# Antibody substitutions at a helix, loop and strand of Alba

This site on Alba, an archaeal DNA/RNA-binding protein, asks an antibody to meet several kinds of chemistry at once. A helix offers nonpolar and small polar side chains, a strand exposes backbone hydrogen-bonding groups, and the loop between them mixes positive and negative charges. Covering any of these polar groups displaces water, a cost the antibody must repay with suitable contacts. All structures and binding changes described here come from computational prediction, and none has been measured.

Target sequence: MDSQLDTIRVGKKEVWAYVTACITSFNSGCKELTIRARGSAISKAVDVVNSLERSFLRKVEVKEIKISSDELDDGNKKVWKSAIEIKIAVS

Starting antibody Fv: VH: QVQLVQSGAEVKKPGASVKVSCKASGYTFDNSQISWVRQAPGQGIEWMGWIFPLVGFTNYAQKVQGRVTMTTDRSTSTAYMDLRSLRSDDTAVYYCARSIFEKDGGIIYITEMDVWGQGTTVTVSS VL: DVVMTQSPLSLPVTLGQPASISCRSSQSLDDDDGNTFLNWFQQRPGQSPRRLIYKGSNRDSGVPDRFSGSGSGTDFTLKISRVEAEDVGFYYCMQGLGYPYTFGGGTKVEIK

Co-folded model of the target and the binder:
Amino acid sequence: MDSQLDTIRVGKKEVWAYVTACITSFNSGCKELTIRARGSAISKAVDVVNSLERSFLRKVEVKEIKISSDELDDGNKKVWKSAIEIKIAVS
Amino acid sequence: QVQLVQSGAEVKKPGASVKVSCKASGYTFDNSQISWVRQAPGQGIEWMGWIFPLVGFTNYAQKVQGRVTMTTDRSTSTAYMDLRSLRSDDTAVYYCARSIFEKDGGIIYITEMDVWGQGTTVTVSS
Amino acid sequence: DVVMTQSPLSLPVTLGQPASISCRSSQSLDDDDGNTFLNWFQQRPGQSPRRLIYKGSNRDSGVPDRFSGSGSGTDFTLKISRVEAEDVGFYYCMQGLGYPYTFGGGTKVEIK
């Protein structure tokens, strides 16, 4: 199975920046999106999905949630950060 | 080509309102955010807020909250900024600018304020 | 609000010589994915701003290669390798990390 779904990486921007990206993608014909985040952005990724479910006129379904751990280089040392991938779809 | 064309200059008295239009062409209007910014004479640039036309979401800068209303007409691909209770320090050139969503390598990201309107001079004087 | 501080305020340059503009933010504009939420704009006399650089170092389409952006974290630089007459005007940095979007105070580039 090819896992190259369109991805929105949730980072430092505010929730509504990512929500508008999701809505635009679905309106352009995308059926499924992956929402990916690391560390403290994980809570924001969940907020994005919840905000989308409350505000988007089309039914949004969570298809899959995967958790993992990423090794990152923060310029001084390598650190491990928790990561999440949330696959969502519209009908 | 992508274009944002704004309405003409306005002269207003304190206490009045102004409504500036921004007509978009050359791209899918619904797939963008429209920001409004202003630049007072000899001053820097101040962001006022954005509107997301597809759903009508707005986000206003605190400094203008309560005096500004941003709207769109999706059928004409036009954004509007209505600023009320004008004061002399609202004298500025007002710009609209779009932010658009792009995809690169399967990653969707926003690119901020890549295309600007020509500006609308609003003068508030008694 | 994220505060953006530009220097210098005024930059007289000789034609053909390099120019360098500094921008500092009150907080890091980098994320964990290597993105830098810093943009540079040019405003020629009597014109609207034009974006030159996005994400810290990427030139917009049609921007001459004499313009380059660099920096990360809180310190950023716009360089013009050889100033031309058409480069006269104001230059602004802007952070795109959070709302309100905020701009530096501007740098006036002029030919001496």
């Amino acid at each position: 199975m090819d896992s190259q779904l369109d991805t929105i990486r949730v980072g430092k921007k505010e929730v509504w920046a990512y929500v508008t990206a999701c809505i635009t993608s679905f309106n352009s014909g995308c059926k499924e999106l992956t929402i990916r985040a690391r560390g403290s952005a994980i809570s924001k990724a969940v907020d994005v999905v919840n905000s989308l479910e409350r505000s988007f006129l089309r039914k949004v379904e969570v298809k899959e949630i995967k958790i993992s751990s990423d090794e990152l280089d923060d310029g001084n040392k390598k650190v491990w950060k928790s990561a999440i991938e949330i696959k969502i779809a519209v009908s | 080509q992508v274009q944002l064309v704004q309405s003409g200059a306005e002269v207003k008295k304190p206490g009045a309102s102004v409504k500036v239009s921004c007509k978009a062409s050359g791209y899918t209007f619904d797939n963008s955010q429209i920001s409004w910014v202003r630049q007072a004479p000899g001053q820097g640039i101040e962001w006022m807020g954005w509107i997301f036309p597809l759903v009508g979401f707005t986000n206003y800068a605190q400094k203008v909250q309560g005096r500004v209303t941003m709207t769109t007409d999706r059928s004409t691909s036009t954004a509007y900024m209505d600023l009320r209770s004008l004061r002399s320090d609202d004298t500025a050139v007002y710009y609209c600018a779009r932010s658009i969503f792009e995809k690169d390598g399967g990653i969707i990201y926003i690119t901020e304020m890549d295309v600007w309107g020509q500006g609308t001079t609003v003068t508030v004087s008694s | 609000d994220v505060v953006m501080t530009q220097s210098p305020l005024s930059l007289p340059v000789t034609l053909g010589q390099p120019a360098s503009i500094s921008c500092r933010s009150s907080q890091s504009l980098d994320d964990d994915d290597g993105n830098t939420f810093l943009n540079w704009f040019q405003q020629r006399p009597g014109q609207s701003p034009r974006r030159l650089i996005y994400k810290g170092s990427n030139r917009d389409s049609g921007v001459p290669d004499r313009f380059s952006g660099s920096g990360s974290g809180t310190d950023f630089t716009l360089k013009i390798s050889r100033v031309e007459a058409e480069d006269v005007g104001f230059y602004y940095c802007m952070q795109g990390l959070g709302y309100p979007y905020t701009f530096g105070g501007g740098t006036k580039v002029e030919i001496k």

Numbering runs sequentially along each chain and follows no antibody scheme. Antibody residues carry the prefix VH or VL, and residues without a prefix belong to Alba. Each design is compared with the parent sequence, the best one found up to that point.

## The helix face and strand edge

VH F52N + VH G106E is predicted to impair binding severely. In the parent sequence, VH F52 of CDR-H2 rests against T20 and I23 on the helix, while VH G106 of CDR-H3 forms a backbone hydrogen bond with T7 on the strand. The variant has no reliable pose. Asparagine removes nonpolar surface, and glutamate may crowd the strand or repel nearby D6, but the two effects cannot be separated.

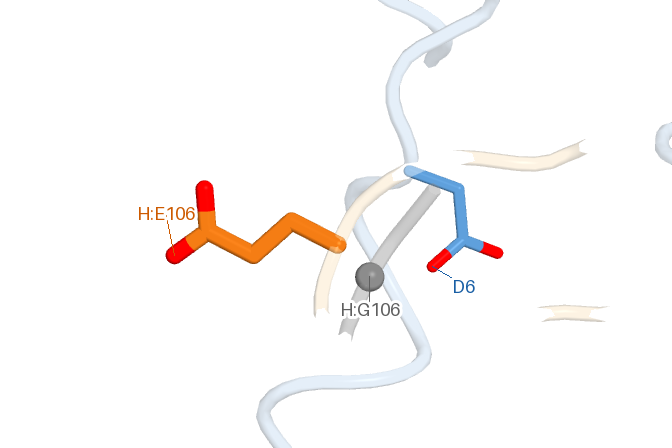
VH G106E near D6, with the old side chain in gray, the new one in orange and target residues in blue. The close-ups each come from a single predicted structure, whose polar contacts are dashed; a bond that most other predictions lack is treated as absent in the text.

## The light chain and the charged loop

With VL Y101R in CDR-L3, predicted binding is much weaker. The tyrosine only grazes K13, yet the arginine variant cannot be placed on Alba with confidence. A positive charge beside that lysine may be unfavorable, or the aromatic ring may support the shape of the binding site.

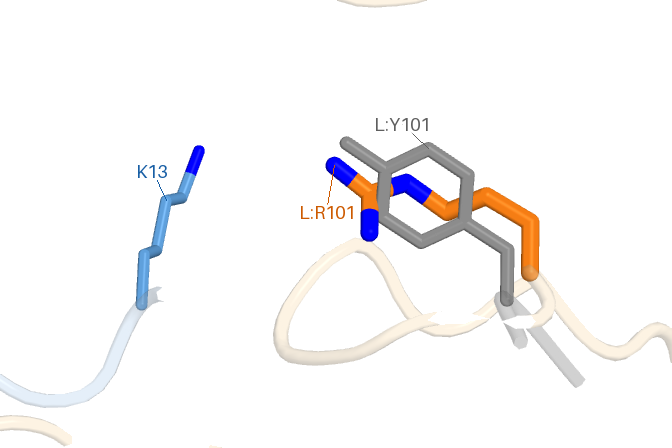
VL Y101R beside K13.

VL D31S + VL F37Y, both in CDR-L1, leaves predicted binding about the same. The aspartate hardly reaches K12, whereas the serine lies against it and hydrogen-bonds to its backbone. The ring at VL 37 stays on K13. Nearby, VL D33 gains contact with R9 but loses its salt bridge to R38, and VL D32 loses its bridge to K81. These gains and losses may cancel, and the parent sequence is retained.

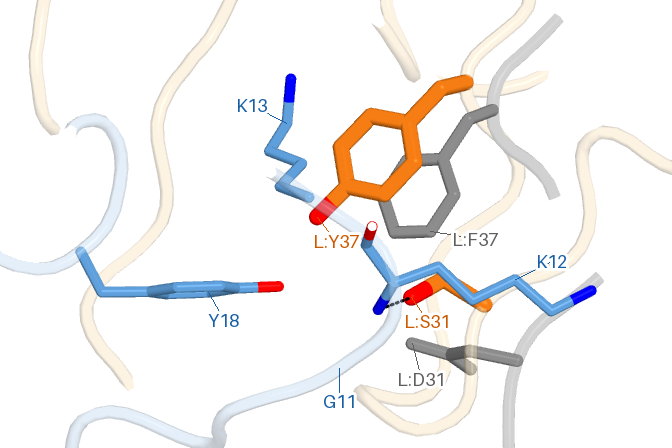
VL D31S + VL F37Y with G11, K12, K13 and Y18.

## CDR-H3 on the helix

The predicted effect of VH F101P is roughly neutral. Phenylalanine covers T20, A21 and T24, and the smaller proline keeps A21 and T24. VH I110 now reaches A17 and Y18, and the backbone of VH N31 hydrogen-bonds to T24. Neighboring residues seem able to compensate for the missing aromatic ring, though the substitution is not kept.

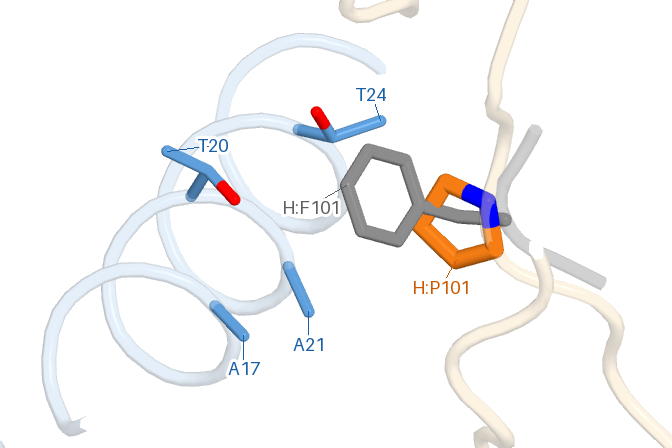
VH F101P with A17, T20, A21 and T24.

## The loop and its adjoining strands

VL L97P in CDR-L3 is expected to hurt binding. Like leucine, proline lies against K12, and it adds a backbone hydrogen bond with E14, so the contacts do not explain the loss. Its restricted backbone geometry may suit this CDR poorly.

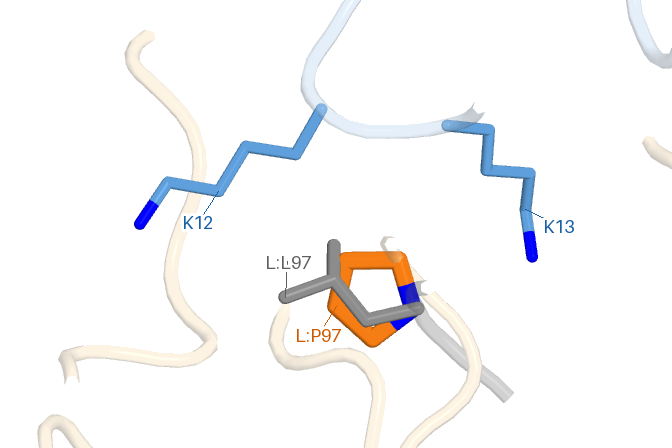
VL L97P next to K12 and K13.

For VL D33S, predicted binding is essentially unchanged. The aspartate forms a salt bridge with R38, while the short serine only brushes R9 and R38. The bridge apparently contributes little overall, as is common when both charges are already well hydrated. The parent sequence stands.

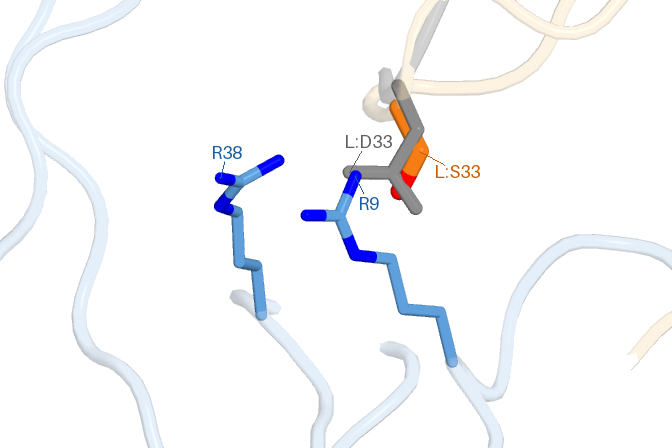
VL D33S near R9 and R38.

VH K103I in CDR-H3 is predicted to impair binding. Lysine lies along D6 and forms a salt bridge with it, whereas isoleucine contacts L5 instead. The new nonpolar contact does not appear to repay the loss of the charge pair.

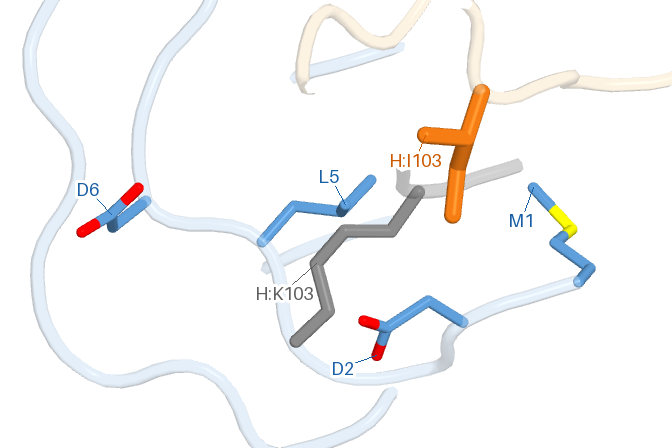
VH K103I with M1, D2, L5 and D6.

Predicted binding is stronger with VL D33N. The asparagine gives up the R38 salt bridge and settles against R9. Around it, VL D31 gains contact with K12 and a hydrogen bond to its backbone, and the backbone of VL Y99 bonds to E14. Serine also removes the charge without such a benefit, so the amide's shape and hydrogen-bonding capacity probably matter. This design becomes the parent sequence.

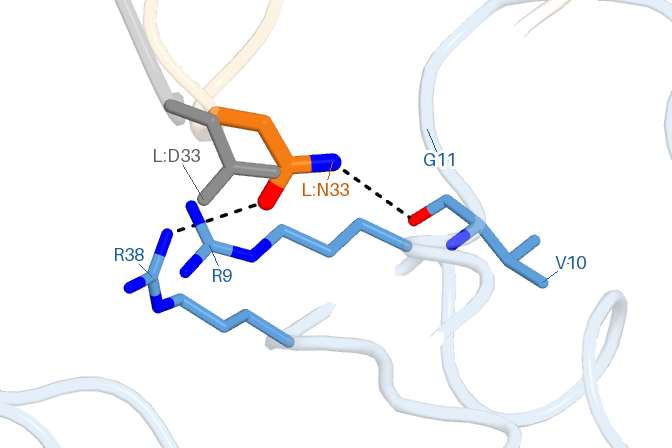
VL D33N with R9, V10, G11 and R38.

VH I107L + VL G98H has a negative predicted effect. In CDR-H3, leucine preserves the isoleucine's contacts with T7 and R9. In CDR-L3, glycine sits at the fringe of E14, and histidine finds no steady partner. VL L97 gains contact with K13, but VH I110 loses it, and the hydrogen bonds from VL S28 and VL D31 to K12 disappear. A looser hold on the loop is a plausible cause, although neither substitution is tested alone.

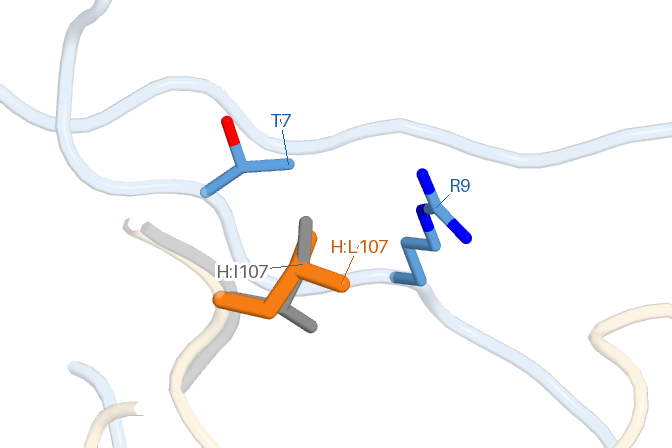
VH I107L against T7 and R9.

VH E112N in CDR-H3 is expected to hurt binding greatly. Glutamate forms a salt bridge with K13, which the shorter, neutral asparagine scarcely reaches. VL S28 gains a hydrogen bond to K12, while VL D31 loses its bond to that residue's backbone. The K13 charge pair appears far more valuable than the one with R38.

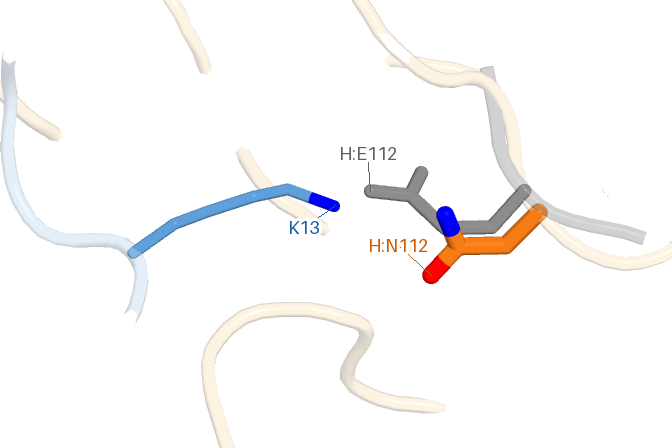
VH E112N beside K13.

## The helix and loop together

With VH N31L + VL D30Y, predicted binding is weaker. Leucine in CDR-H1 keeps the asparagine's contact with T24 but cannot reproduce its hydrogen bond to S28. Tyrosine in CDR-L1 keeps the bond to K12, which comes from the antibody backbone. The lost S28 bond may be responsible, but the added bulk and lost charge at VL 30 could also contribute.

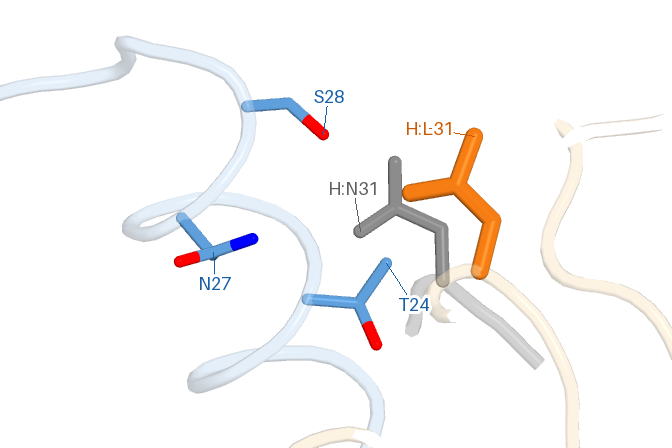
VH N31L with T24, N27 and S28.

VH F101G + VL Y99F is predicted to impair binding. Glycine gives up the ring's coverage of T20 and A21 and only skims T24. Phenylalanine in CDR-L3 loses the tyrosine's backbone hydrogen bond to E14 and most of its contact there. VH I108, VH I110 and VH N31 make new contacts with the helix, but VH L54 leaves N27, VH V55 leaves I23, and VL D31 loses its bond to the K12 backbone. Glycine may leave a gap that proline partly fills, although the loss could equally arise at VL 99.

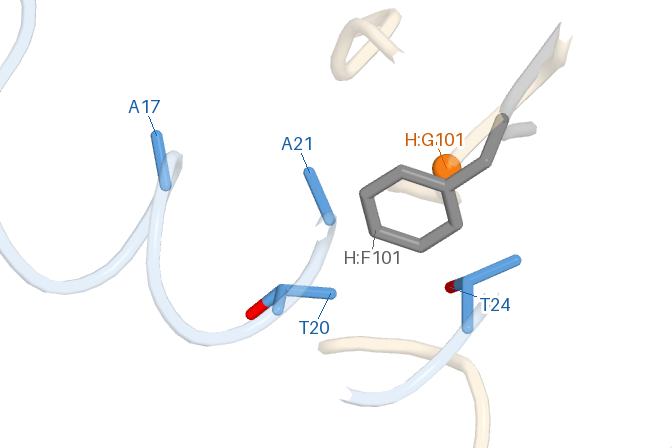
VH F101G with A17, T20, A21 and T24.

VH Q33F in CDR-H1 makes little difference to predicted binding. A hydrogen bond to T20 gives way to nonpolar contact with the same residue, and VL Y99 loses its backbone bond to E14. Threonine has both a hydroxyl and a methyl group, which may explain why either partner serves. The glutamine is retained.

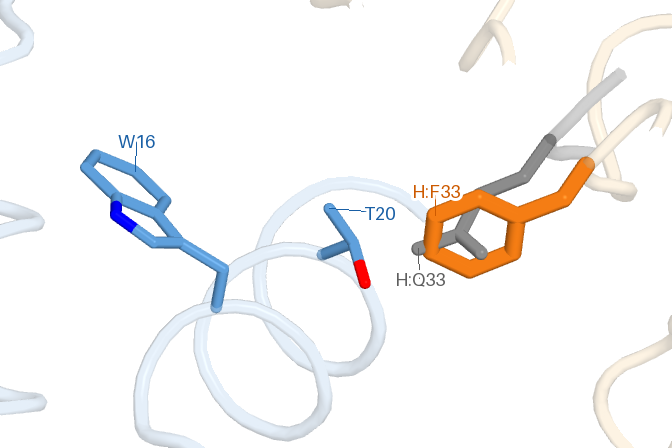
VH Q33F near W16 and T20.

## CDR-L1 at the start of the loop

The predicted effect of VL D31S + VL N33S is strongly negative. In the parent sequence, VL D31 contacts K12 and hydrogen-bonds to its backbone, while VL N33 rests on R9. The variant yields no dependable pose, so its contacts are unknown. Each serine is tolerated in an earlier design, which suggests that these neighboring positions depend on each other.

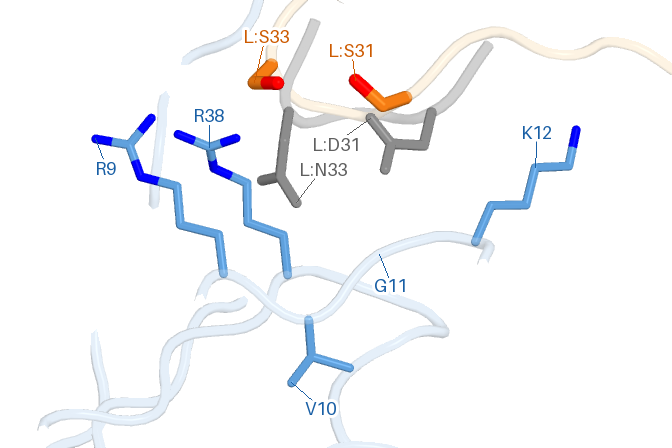
VL D31S + VL N33S, laid onto the pose of the parent sequence, with R9, V10, G11, K12 and R38.

## The start of the helix

VH F57W + VL Y99D is predicted to improve binding. In CDR-H2, phenylalanine contacts W16, whereas the larger tryptophan spreads over V19, T20, I23 and S55. In CDR-L3, aspartate loses the tyrosine's backbone bond to E14 and brings a like charge close to it, but also touches W16 and hydrogen-bonds to it.

The surroundings adjust: VH Q33 trades its T20 bond for contact with W16, VL D31 trades its K12 backbone bond for contact with G11, VL F37 reaches K12, and VH V55 leaves I23. Broader helix coverage and the bond to W16 may together outweigh the repulsion. Both substitutions enter the parent sequence.

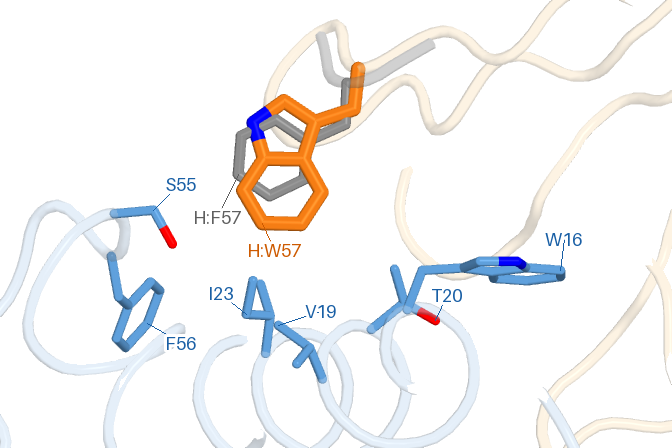
VH F57W with W16, V19, T20, I23, S55 and F56.

The reversion VL D99Y, with VH W57 left in place, is expected to hurt binding. Tyrosine restores the backbone bond to E14 and removes the like charge, but gives up the aspartate's contact and hydrogen bond with W16. VH Q33 and VL Y101 also leave W16, although VH W57 now touches it, and the earlier bonds to T20 and the K12 backbone return. Aspartate therefore contributes in this background, probably through the arrangement around W16. Whether tryptophan helps on its own remains unresolved.

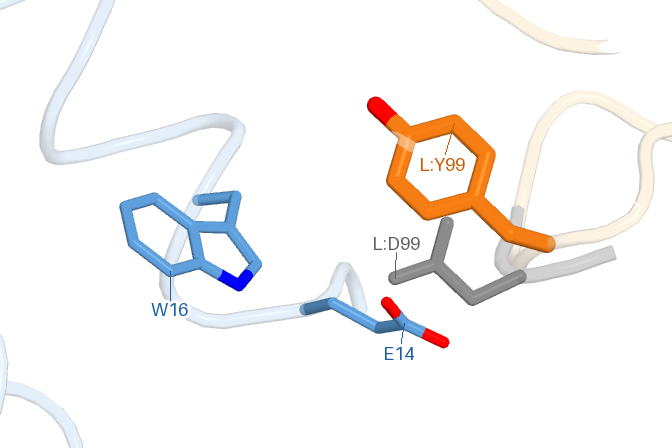
VL D99Y beside E14 and W16.

## The loop lysines

Predicted binding holds about level with VL D30N. The backbone hydrogen bond from this position to K12 is lost, but neighboring VL D31 gains contact with K12 and bonds to its backbone. One residue seems to stand in for the other, and the parent sequence is unchanged.

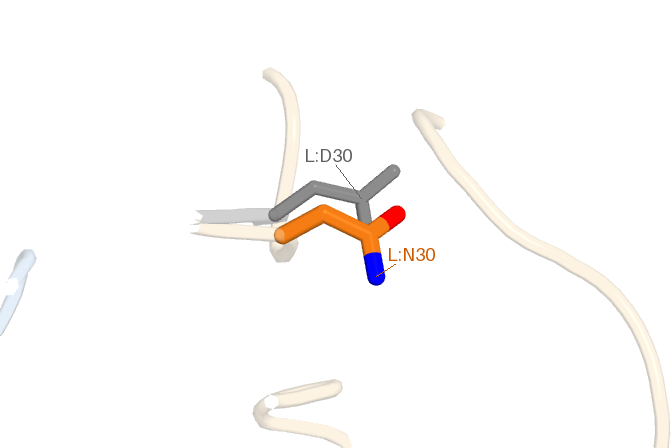
VL D30N, with no target residue close enough to be drawn.

VH E112V gives weaker predicted binding. Valine cannot form the glutamate's salt bridge and makes only marginal contact with K13. VL F37 also leaves K12, and VL D99 and VL Y101 no longer rest against W16. As with asparagine, the result suggests that a carboxylate reaching K13 helps seat the antibody.

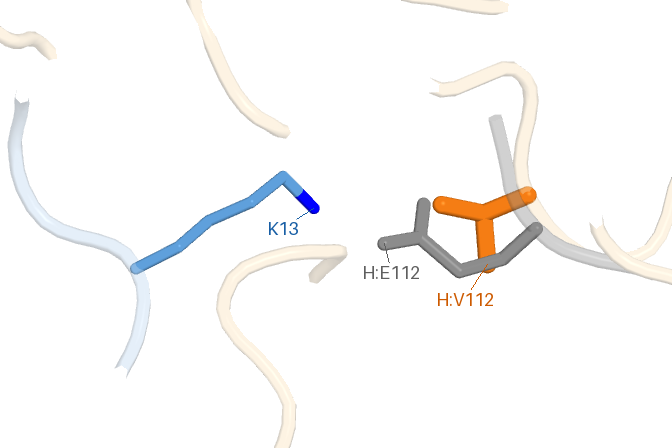
VH E112V beside K13.

## What the Alba surface favors

The best design carries VH F57W + VL D33N + VL Y99D. Its modelled interface is confident, and its predicted binding is much stronger than that of the starting antibody.

Best design: VH: QVQLVQSGAEVKKPGASVKVSCKASGYTFDNSQISWVRQAPGQGIEWMGWIFPLVGWTNYAQKVQGRVTMTTDRSTSTAYMDLRSLRSDDTAVYYCARSIFEKDGGIIYITEMDVWGQGTTVTVSS VL: DVVMTQSPLSLPVTLGQPASISCRSSQSLDDDNGNTFLNWFQQRPGQSPRRLIYKGSNRDSGVPDRFSGSGSGTDFTLKISRVEAEDVGFYYCMQGLGDPYTFGGGTKVEIK

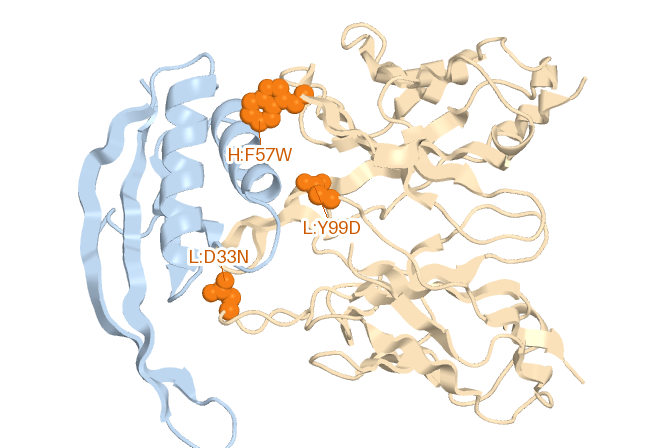
The whole complex, with Alba in pale blue, the antibody in pale orange and side chains that differ from the start as orange spheres.

The predictions favor specific charge pairs, above all glutamate at VH 112 for K13, and also lysine at VH 103 for D6. The R38 bridge is dispensable, and VL 33 does best with asparagine, which in the best design rests on R9 and hydrogen-bonds to the V10 backbone. Alongside VH W57, aspartate is favored at VL 99 as a partner for W16, despite the nearby E14.

On the helix, the favored design covers V19 to T24 with aromatic rings at VH 52, VH 57 and VH 101, and keeps a polar VH N31 for N27 and S28. Along the strand, VH G106 and VH I108 pair with the T7 backbone. Support for most of these individual choices comes from modelled contacts and paired substitutions, so it is less direct. VH 33 also tolerates phenylalanine, VH 101 proline and VL 30 asparagine.

The predictions argue against neutral replacements at VH 112, isoleucine at VH 103, arginine at VL 101, proline at VL 97, and serines at VL 31 and VL 33 together. VH F52N + VH G106E is also strongly disfavored, and the pairs that introduce VL H98, VH L31 or VH G101 are disfavored more moderately, without any single substitution being shown to be the cause.